The target is a bacterial DUF1844 domain-containing protein.

Target sequence: MAEAPPSTVSFTAFVLSLAQAAAVHFGDRPDSSTGQKTTDLDAARQMIDTLAMIDEKIRGNLIIQERQLIEQLLYELRMKYVEMTQR

Starting binder, the first template: DHHSRIFSGELFLYEDGDEYILEVYATDDDGREYVFIIYLSEDNYEELLELIESPSGFRIFQFAVEDDDGDELFFSLVYFPRRRGRWIVVVEQ

Predicted structure:
Amino acid sequence: MAEAPPSTVSFTAFVLSLAQAAAVHFGDRPDSSTGQKTTDLDAARQMIDTLAMIDEKIRGNLIIQERQLIEQLLYELRMKYVEMTQR
Amino acid sequence: DHHSRIFSGELFLYEDGDEYILEVYATDDDGREYVFIIYLSEDNYEELLELIESPSGFRIFQFAVEDDDGDELFFSLVYFPRRRGRWIVVVEQ
Repeated sequence: MAEAPPSTVSFTAFVLSLAQAAAVHFGDRPDSSTGQKTTDLDAARQMIDTLAMIDEKIRGNLIIQERQLIEQLLYELRMKYVEMTQR
Repeated sequence: DHHSRIFSGELFLYEDGDEYILEVYATDDDGREYVFIIYLSEDNYEELLELIESPSGFRIFQFAVEDDDGDELFFSLVYFPRRRGRWIVVVEQ
């Protein structure tokens, strides 16, 4: 099943969709267009940088649980990126 | 206007007759406990089962269901490997 956004887009759902796109670029999920797992670390990095930019621009507009989620996402994605580039 | 409710908890998938069921034993930030019983389509059930059994670390699964009033509920299930098998569950209306 491909990712499906909710009828009413929330910030949290949007952020998680970006994180899922990064997972596709790490090769952890199949690309919906090809059905194959591929790794594109430059694209993954771009998704991480996009998420980080969004986090910075909205700082102070999130409840604590939402902020903790986006920070955990960034931490996990950055750690994965480092792991993949140090091979 | 929309406000996400965020929980952490455990997921249990099973079949009961012709139904595909996701049970979520969840805790909110105040320590209150909830049990969500969610009836999934076969396609969502099979995809989630494969995701739960996947050896990869970070995982996300998003889906929508209708509540008893016919309103759409949107779920996001997030697994971080350092959380010892507990999922983050985000519910939105």

All structures and effects here are computed rather than measured, by comparing predicted interfaces.

What does E47D+F80W do to the binder?

Result: It is predicted to be neutral. On the binder's helix, the shorter D47 gives up E47's salt bridge to target R29. In a loop, W80 keeps F80's contacts with target Q72, L73 and E76 but loses L69. The pose shifts, and new backbone bonds to target M1 may offset the losses. The template stays.

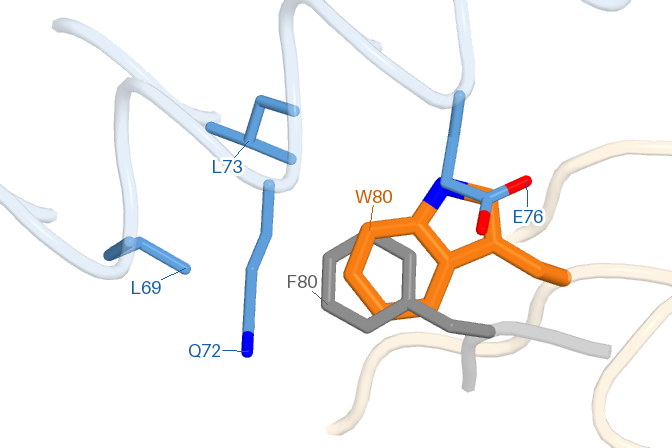
F80W beside target L69, Q72, L73 and E76, with the old side chain gray, the new one orange and the target blue. Each close-up shows one of several predicted models, with close polar atoms joined by dashes; the text follows the consensus of the predictions, so the two can differ.

How does H2Y+I60L+F80N+V90M fare?

Result: The binder is far less likely to bind, by the model, and cannot be placed reliably. In the template, H2 touches target T8, strand residue I60 covers target L16, A19 and Q20, and V90 meets target T12. Putting polar asparagine where F80 meets the target's leucines is a plausible cost, though no change is isolated.

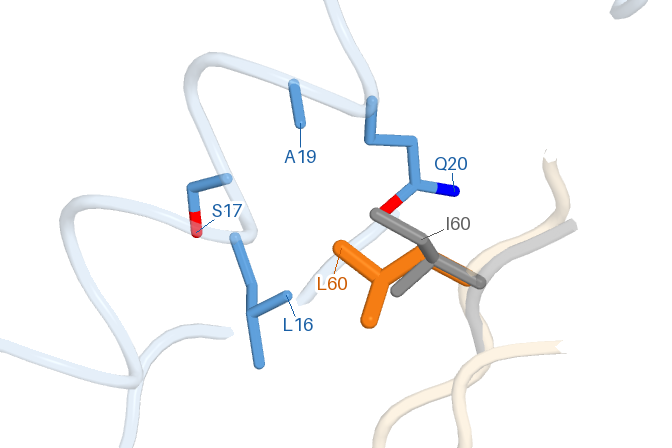
I60L, laid onto the template's pose, near target L16, S17, A19 and Q20.

What about S4N+F58W+F61N?

Result: This is predicted to be deleterious, leaving the pose uncertain. Strand residues S4 and F61 make little or no target contact, whereas loop residue F58 rests against target A19, A23, L73 and L77. Tryptophan may be too bulky there, or losing F61 may unsettle the binder's fold.

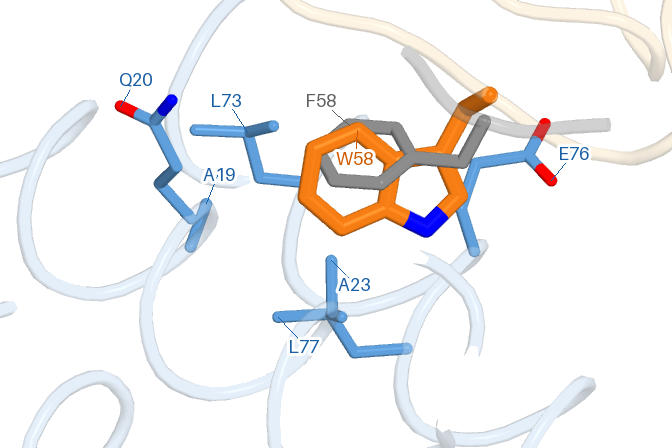
F58W near target A19, Q20, A23, L73, E76 and L77.

What follows from E47H+R82E+E92D?

Result: Predicted binding is about unchanged. H47 loses the salt bridge to target R29, while D92 keeps a hydrogen bond to target S10. Loop residue R82 paired with target E76; E82 faces it with like charge but hydrogen-bonds to target Q72. A shifted pose with backbone bonds to target M1 may compensate. Nothing is carried forward.

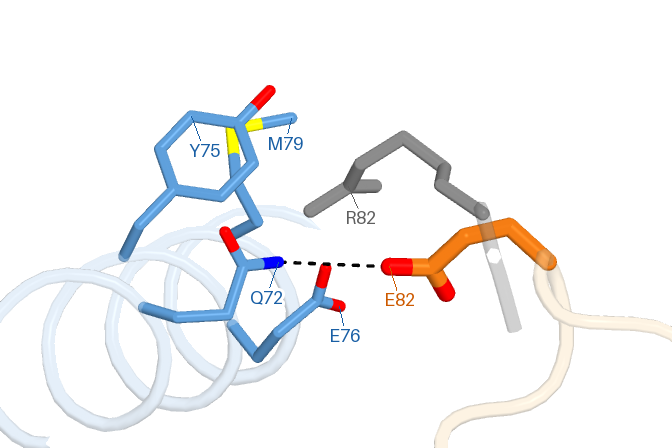
R82E with target Q72, Y75, E76 and M79.

How does the binder respond to H3M+Q62H+F80N+I88Y?

Result: It is predicted to bind more weakly, with no dependable pose. Strand residues H3, Q62 and I88 at most graze the target in the template. F80N has now appeared in two poorer variants, which suggests, without proving, that this position needs a nonpolar side chain.

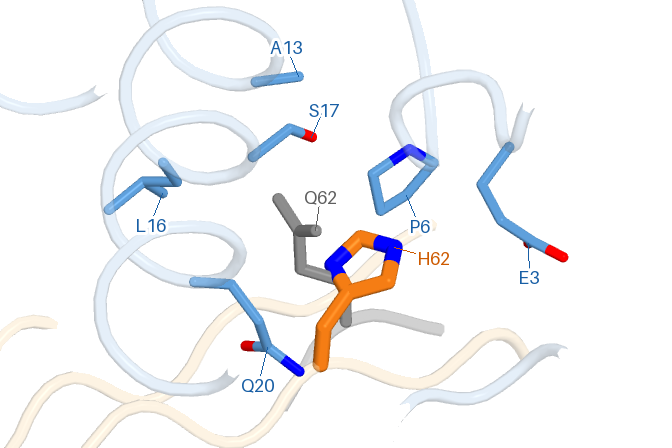
Q62H near target E3, P6, A13, L16, S17 and Q20.

What is the effect of D29E+E47D+S56T?

Result: The model finds little difference, so the template stands. The longer E29 reaches from its loop to hydrogen-bond with target Q65, which D29 only brushed. D47 again drops the salt bridge to target R29, and position 56 stays clear of the target. Gain and loss may cancel.

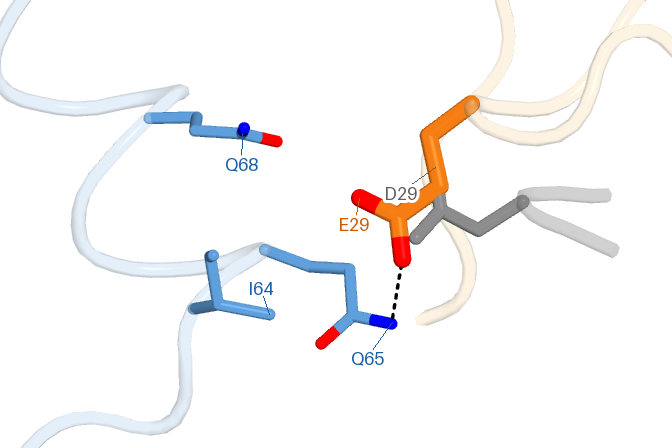
D29E beside target I64, Q65 and Q68.

What happens with L51F+F58N+F74Q+V78E?

Result: The set is predicted to be strongly deleterious, and no trustworthy pose emerges. L51 lay against target R29. The other changes make nonpolar contacts polar: F58 at target A19, A23, L73 and L77, F74 at target P5, P6 and A13, and V78 at target L16. Burying polar groups against such surfaces is probably costly.

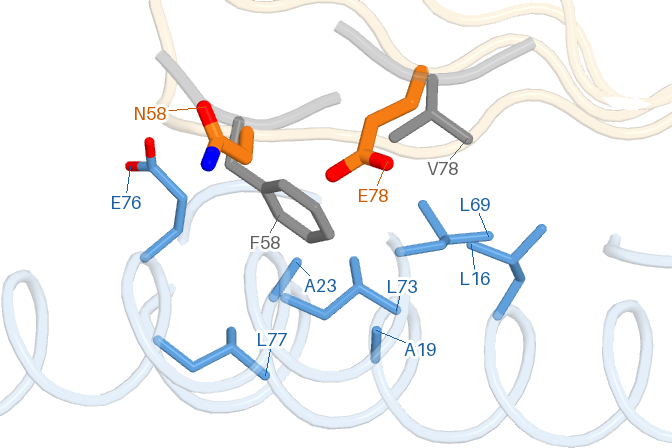
F58N and V78E, laid onto the template's pose, near target L16, A19, A23, L69, L73, E76 and L77.

Where does S4V+F58I lead?

Result: The binder is predicted to bind much more tightly, and this becomes the template. On the first strand, V4 packs against target I63 and Q65, where serine had hardly any contact. I58 leaves phenylalanine's site for target A23, F26 and D28, with a backbone hydrogen bond to D28. The pose shifts, bringing binder I6 onto target Q68 and L69. Branched nonpolar side chains seem to suit both sites, but the credit cannot be divided.

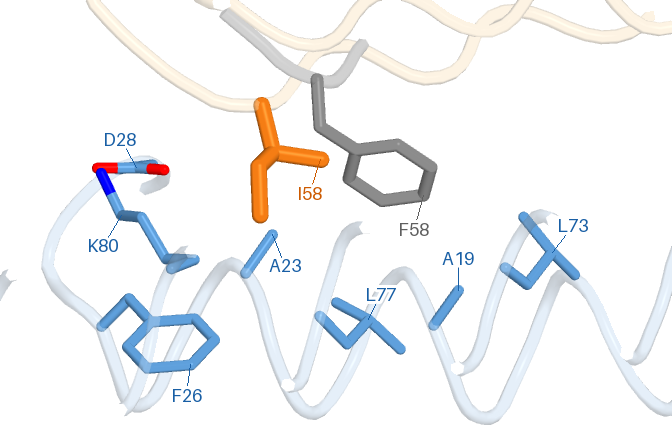
F58I among target A19, A23, F26, D28, L73, L77 and K80.

What does A64S+I88L do to this template?

Result: The pair is predicted to be neutral and is not kept. Both sit on strands. S64 moves its backbone bond from target A4 to E3 and loses contact with P6. L88 only skims target Q72, against which isoleucine packed.

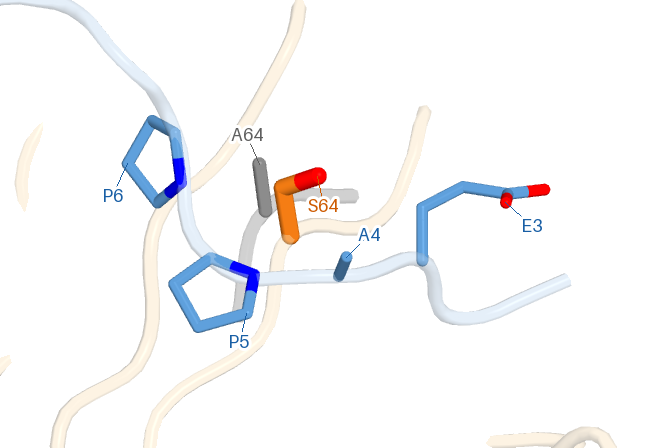
A64S alongside target E3, A4, P5 and P6.

And I6L+L40I+A64S+I88L?

Result: This is predicted to be beneficial and becomes the template. L6 meets target Q65, Q68 and L69 just as I6 did, while I40, S64 and L88 make only glancing contact. Elsewhere, binder R83 gains a salt bridge to target E76, and binder D29 a hydrogen bond to target Q68. Since A64S+I88L alone was neutral, I6L or L40I seems to be needed, though their own contacts do not explain why.

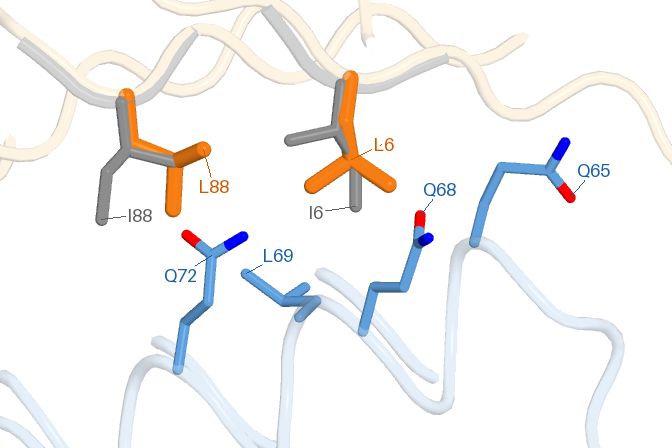
I6L and I88L with target Q65, Q68, L69 and Q72.

What comes of I58Y+R82E?

Result: By the model, binding becomes far less likely. Y58 keeps the backbone bond to target D28 but leaves F26 for A19 and Q20. R82 had a salt bridge to target E76, a hydrogen bond to Y75 and packing on M79; E82 instead sits near the acidic E76 and E83. Repulsion is plausible, but an earlier template tolerated R82E, so the tyrosine or the different pose may matter too.

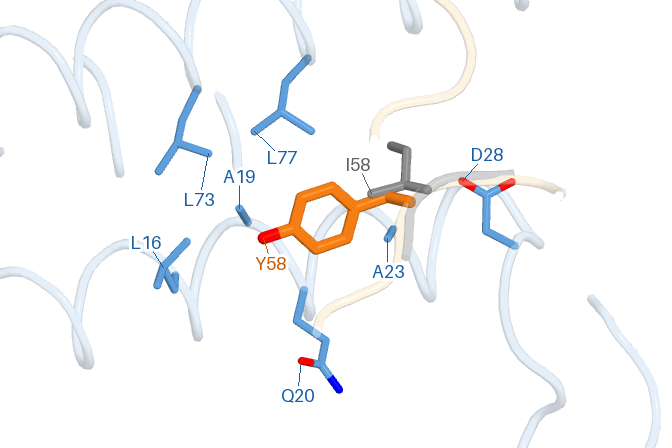
I58Y near target L16, A19, Q20, A23, D28, L73 and L77.

Does S41T+V65A make a difference?

Result: The predicted effect is negligible, and the template stays. Loop residue S41 and strand residue V65 only brush target E3, and their replacements make no lasting contact, so there is probably little to lose.

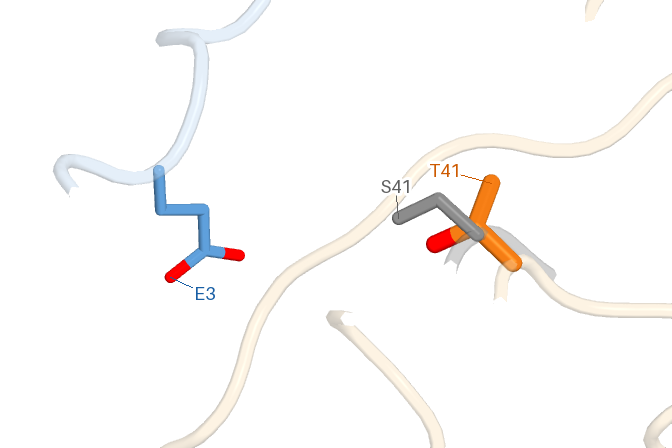
S41T beside target E3.

How does Y39F+V90P turn out?

Result: Much weaker binding is predicted. Position 39 has no steady target contact with either residue, and V90 only grazed target T12 and L69. Yet the pose shifts, pulling binder V4 off target I63 and binder L6 off target L69. Proline lacks a backbone NH and may distort the binder's last strand.

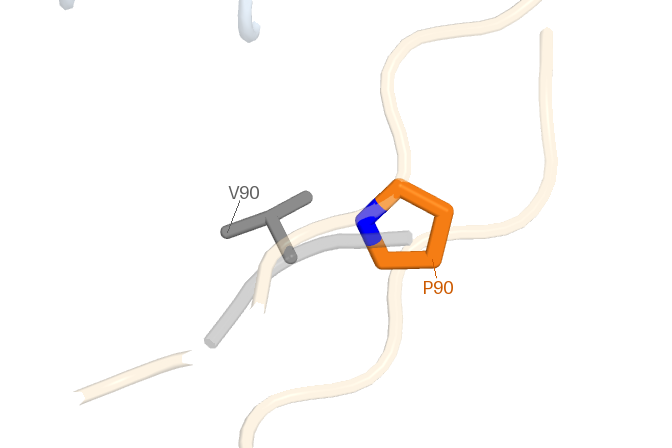
V90P, with the old binder laid onto the new pose and no target residue close enough to draw.

What about V4P+L6I+F63L?

Result: The variant is predicted to be deleterious. P4 touches target E66 instead of I63 and Q65, I6 loses target Q68, and L63 gives up a faint contact with target E3. Proline in the first strand is a likely culprit, though reversing I6L may contribute.

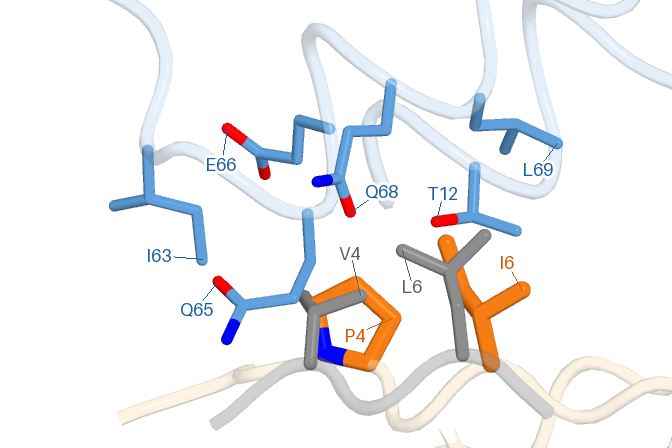
V4P and L6I near target T12, I63, Q65, E66, Q68 and L69.

What does Y39L+I60V+F80M bring?

Result: The model makes this binder less likely to bind. L39 gains contacts with target M1 and A2, but the smaller V60 trades target A19 for L16, and M80 trades target L77 for Q72. Binder I58 also leaves target A23 and F26. Contacts at the target's tip apparently cannot make up for disturbed packing on its helices.

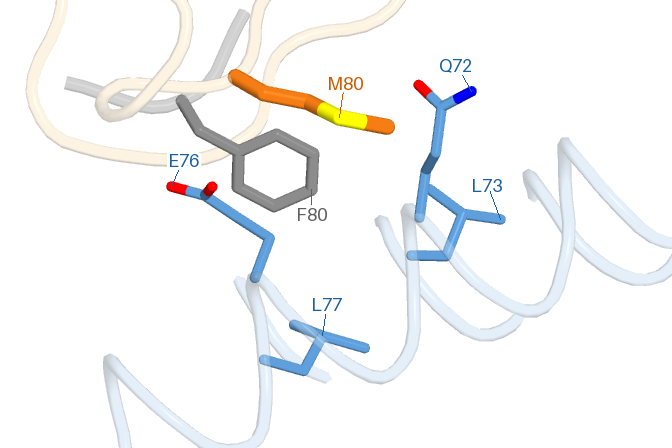
F80M against target Q72, L73, E76 and L77.

What is the outcome of E10V+R59Q+V78I?

Result: Tighter binding is predicted, and these strand changes enter the template. Q59 hydrogen-bonds to target R29, where arginine made no steady contact and would bring a like charge. I78, one carbon larger, packs against target L16, which valine scarcely reached. V10, like E10, stays off the target. The new contacts may both help, but neither is tested alone.

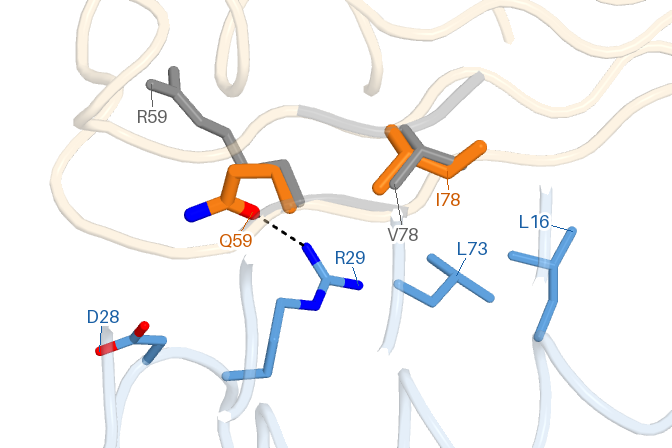
R59Q and V78I with target L16, D28, R29 and L73.

How does S56D+F74L+R82Y+E92V compare?

Result: It is predicted to be highly deleterious. Y82 hydrogen-bonds to target E76 but forfeits arginine's salt bridges to E76 and E83 and its contacts with Y75 and M79. V92 still touches target T12 but loses the hydrogen bond to S10. D56 and L74 make only slight contact. The lost polar pairings are the likeliest explanation.

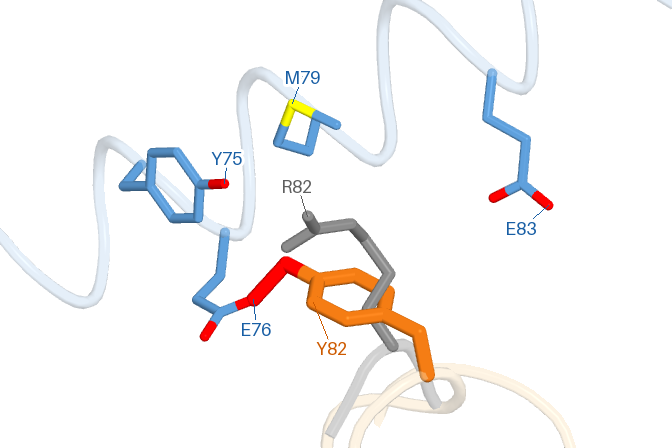
R82Y facing target Y75, E76, M79 and E83.

And what does L51M+S76A do?

Result: It is predicted to be neutral, so the template is unchanged. On the helix, M51 packs against target R29, which leucine only brushed, while strand position 76 still just skims target L16. Backbone bonds to target M1 appear, but binder D29 loses its bond to target Q68, perhaps evening things out.

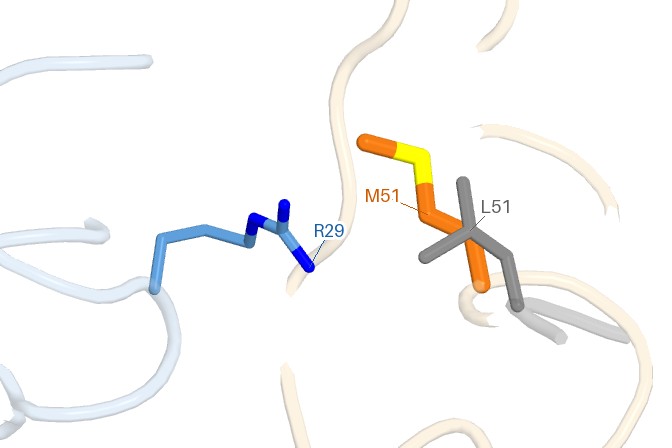
L51M next to target R29.

The best design carries S4V+I6L+E10V+L40I+F58I+R59Q+A64S+V78I+I88L and is predicted to bind much more tightly than the starting binder, with a confidently modelled interface.

Final sequence: DHHVRLFSGVLFLYEDGDEYILEVYATDDDGREYVFIIYISEDNYEELLELIESPSGIQIFQFSVEDDDGDELFFSLIYFPRRRGRWLVVVEQ

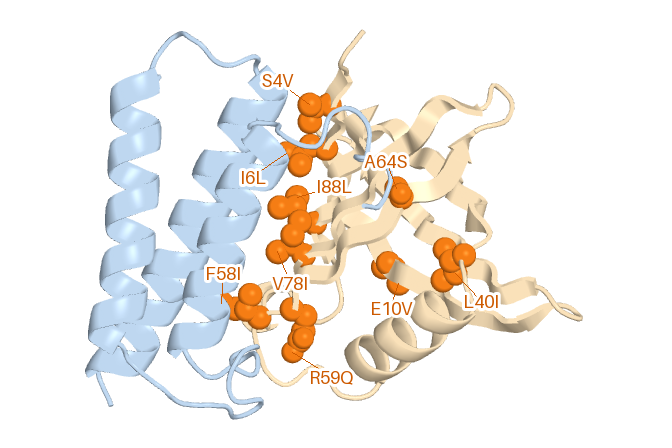
The whole final complex, with the target pale blue, the binder pale orange and side chains that differ from the start as orange spheres.

For this target, the predictions favor branched nonpolar side chains spread over the helical face and adjoining loops: binder V4 at target I63 and Q65, L6 at target Q68 and L69, I58 at target A23 and F26, I60 at target A19 and Q20, and I78 at target L16. They also favor keeping aromatic F80 against target L73 and L77.

Around this packing, the favored design places arginines 82 and 83 by the target's acidic E76, with R82 also reaching target E83. Neutral Q59 meets target R29, and acidic D29 and E92 hydrogen-bond to target Q68 and S10. Contacts with the target's first few residues come and go without consistent benefit.

The predictions disfavor strand prolines at binder positions 4 and 90, tryptophan or tyrosine at 58, polar residues at 58, 78 or 80, and removing R82 once the rest of this interface is in place. Each was tried only alongside other changes, so these cautions remain inferences.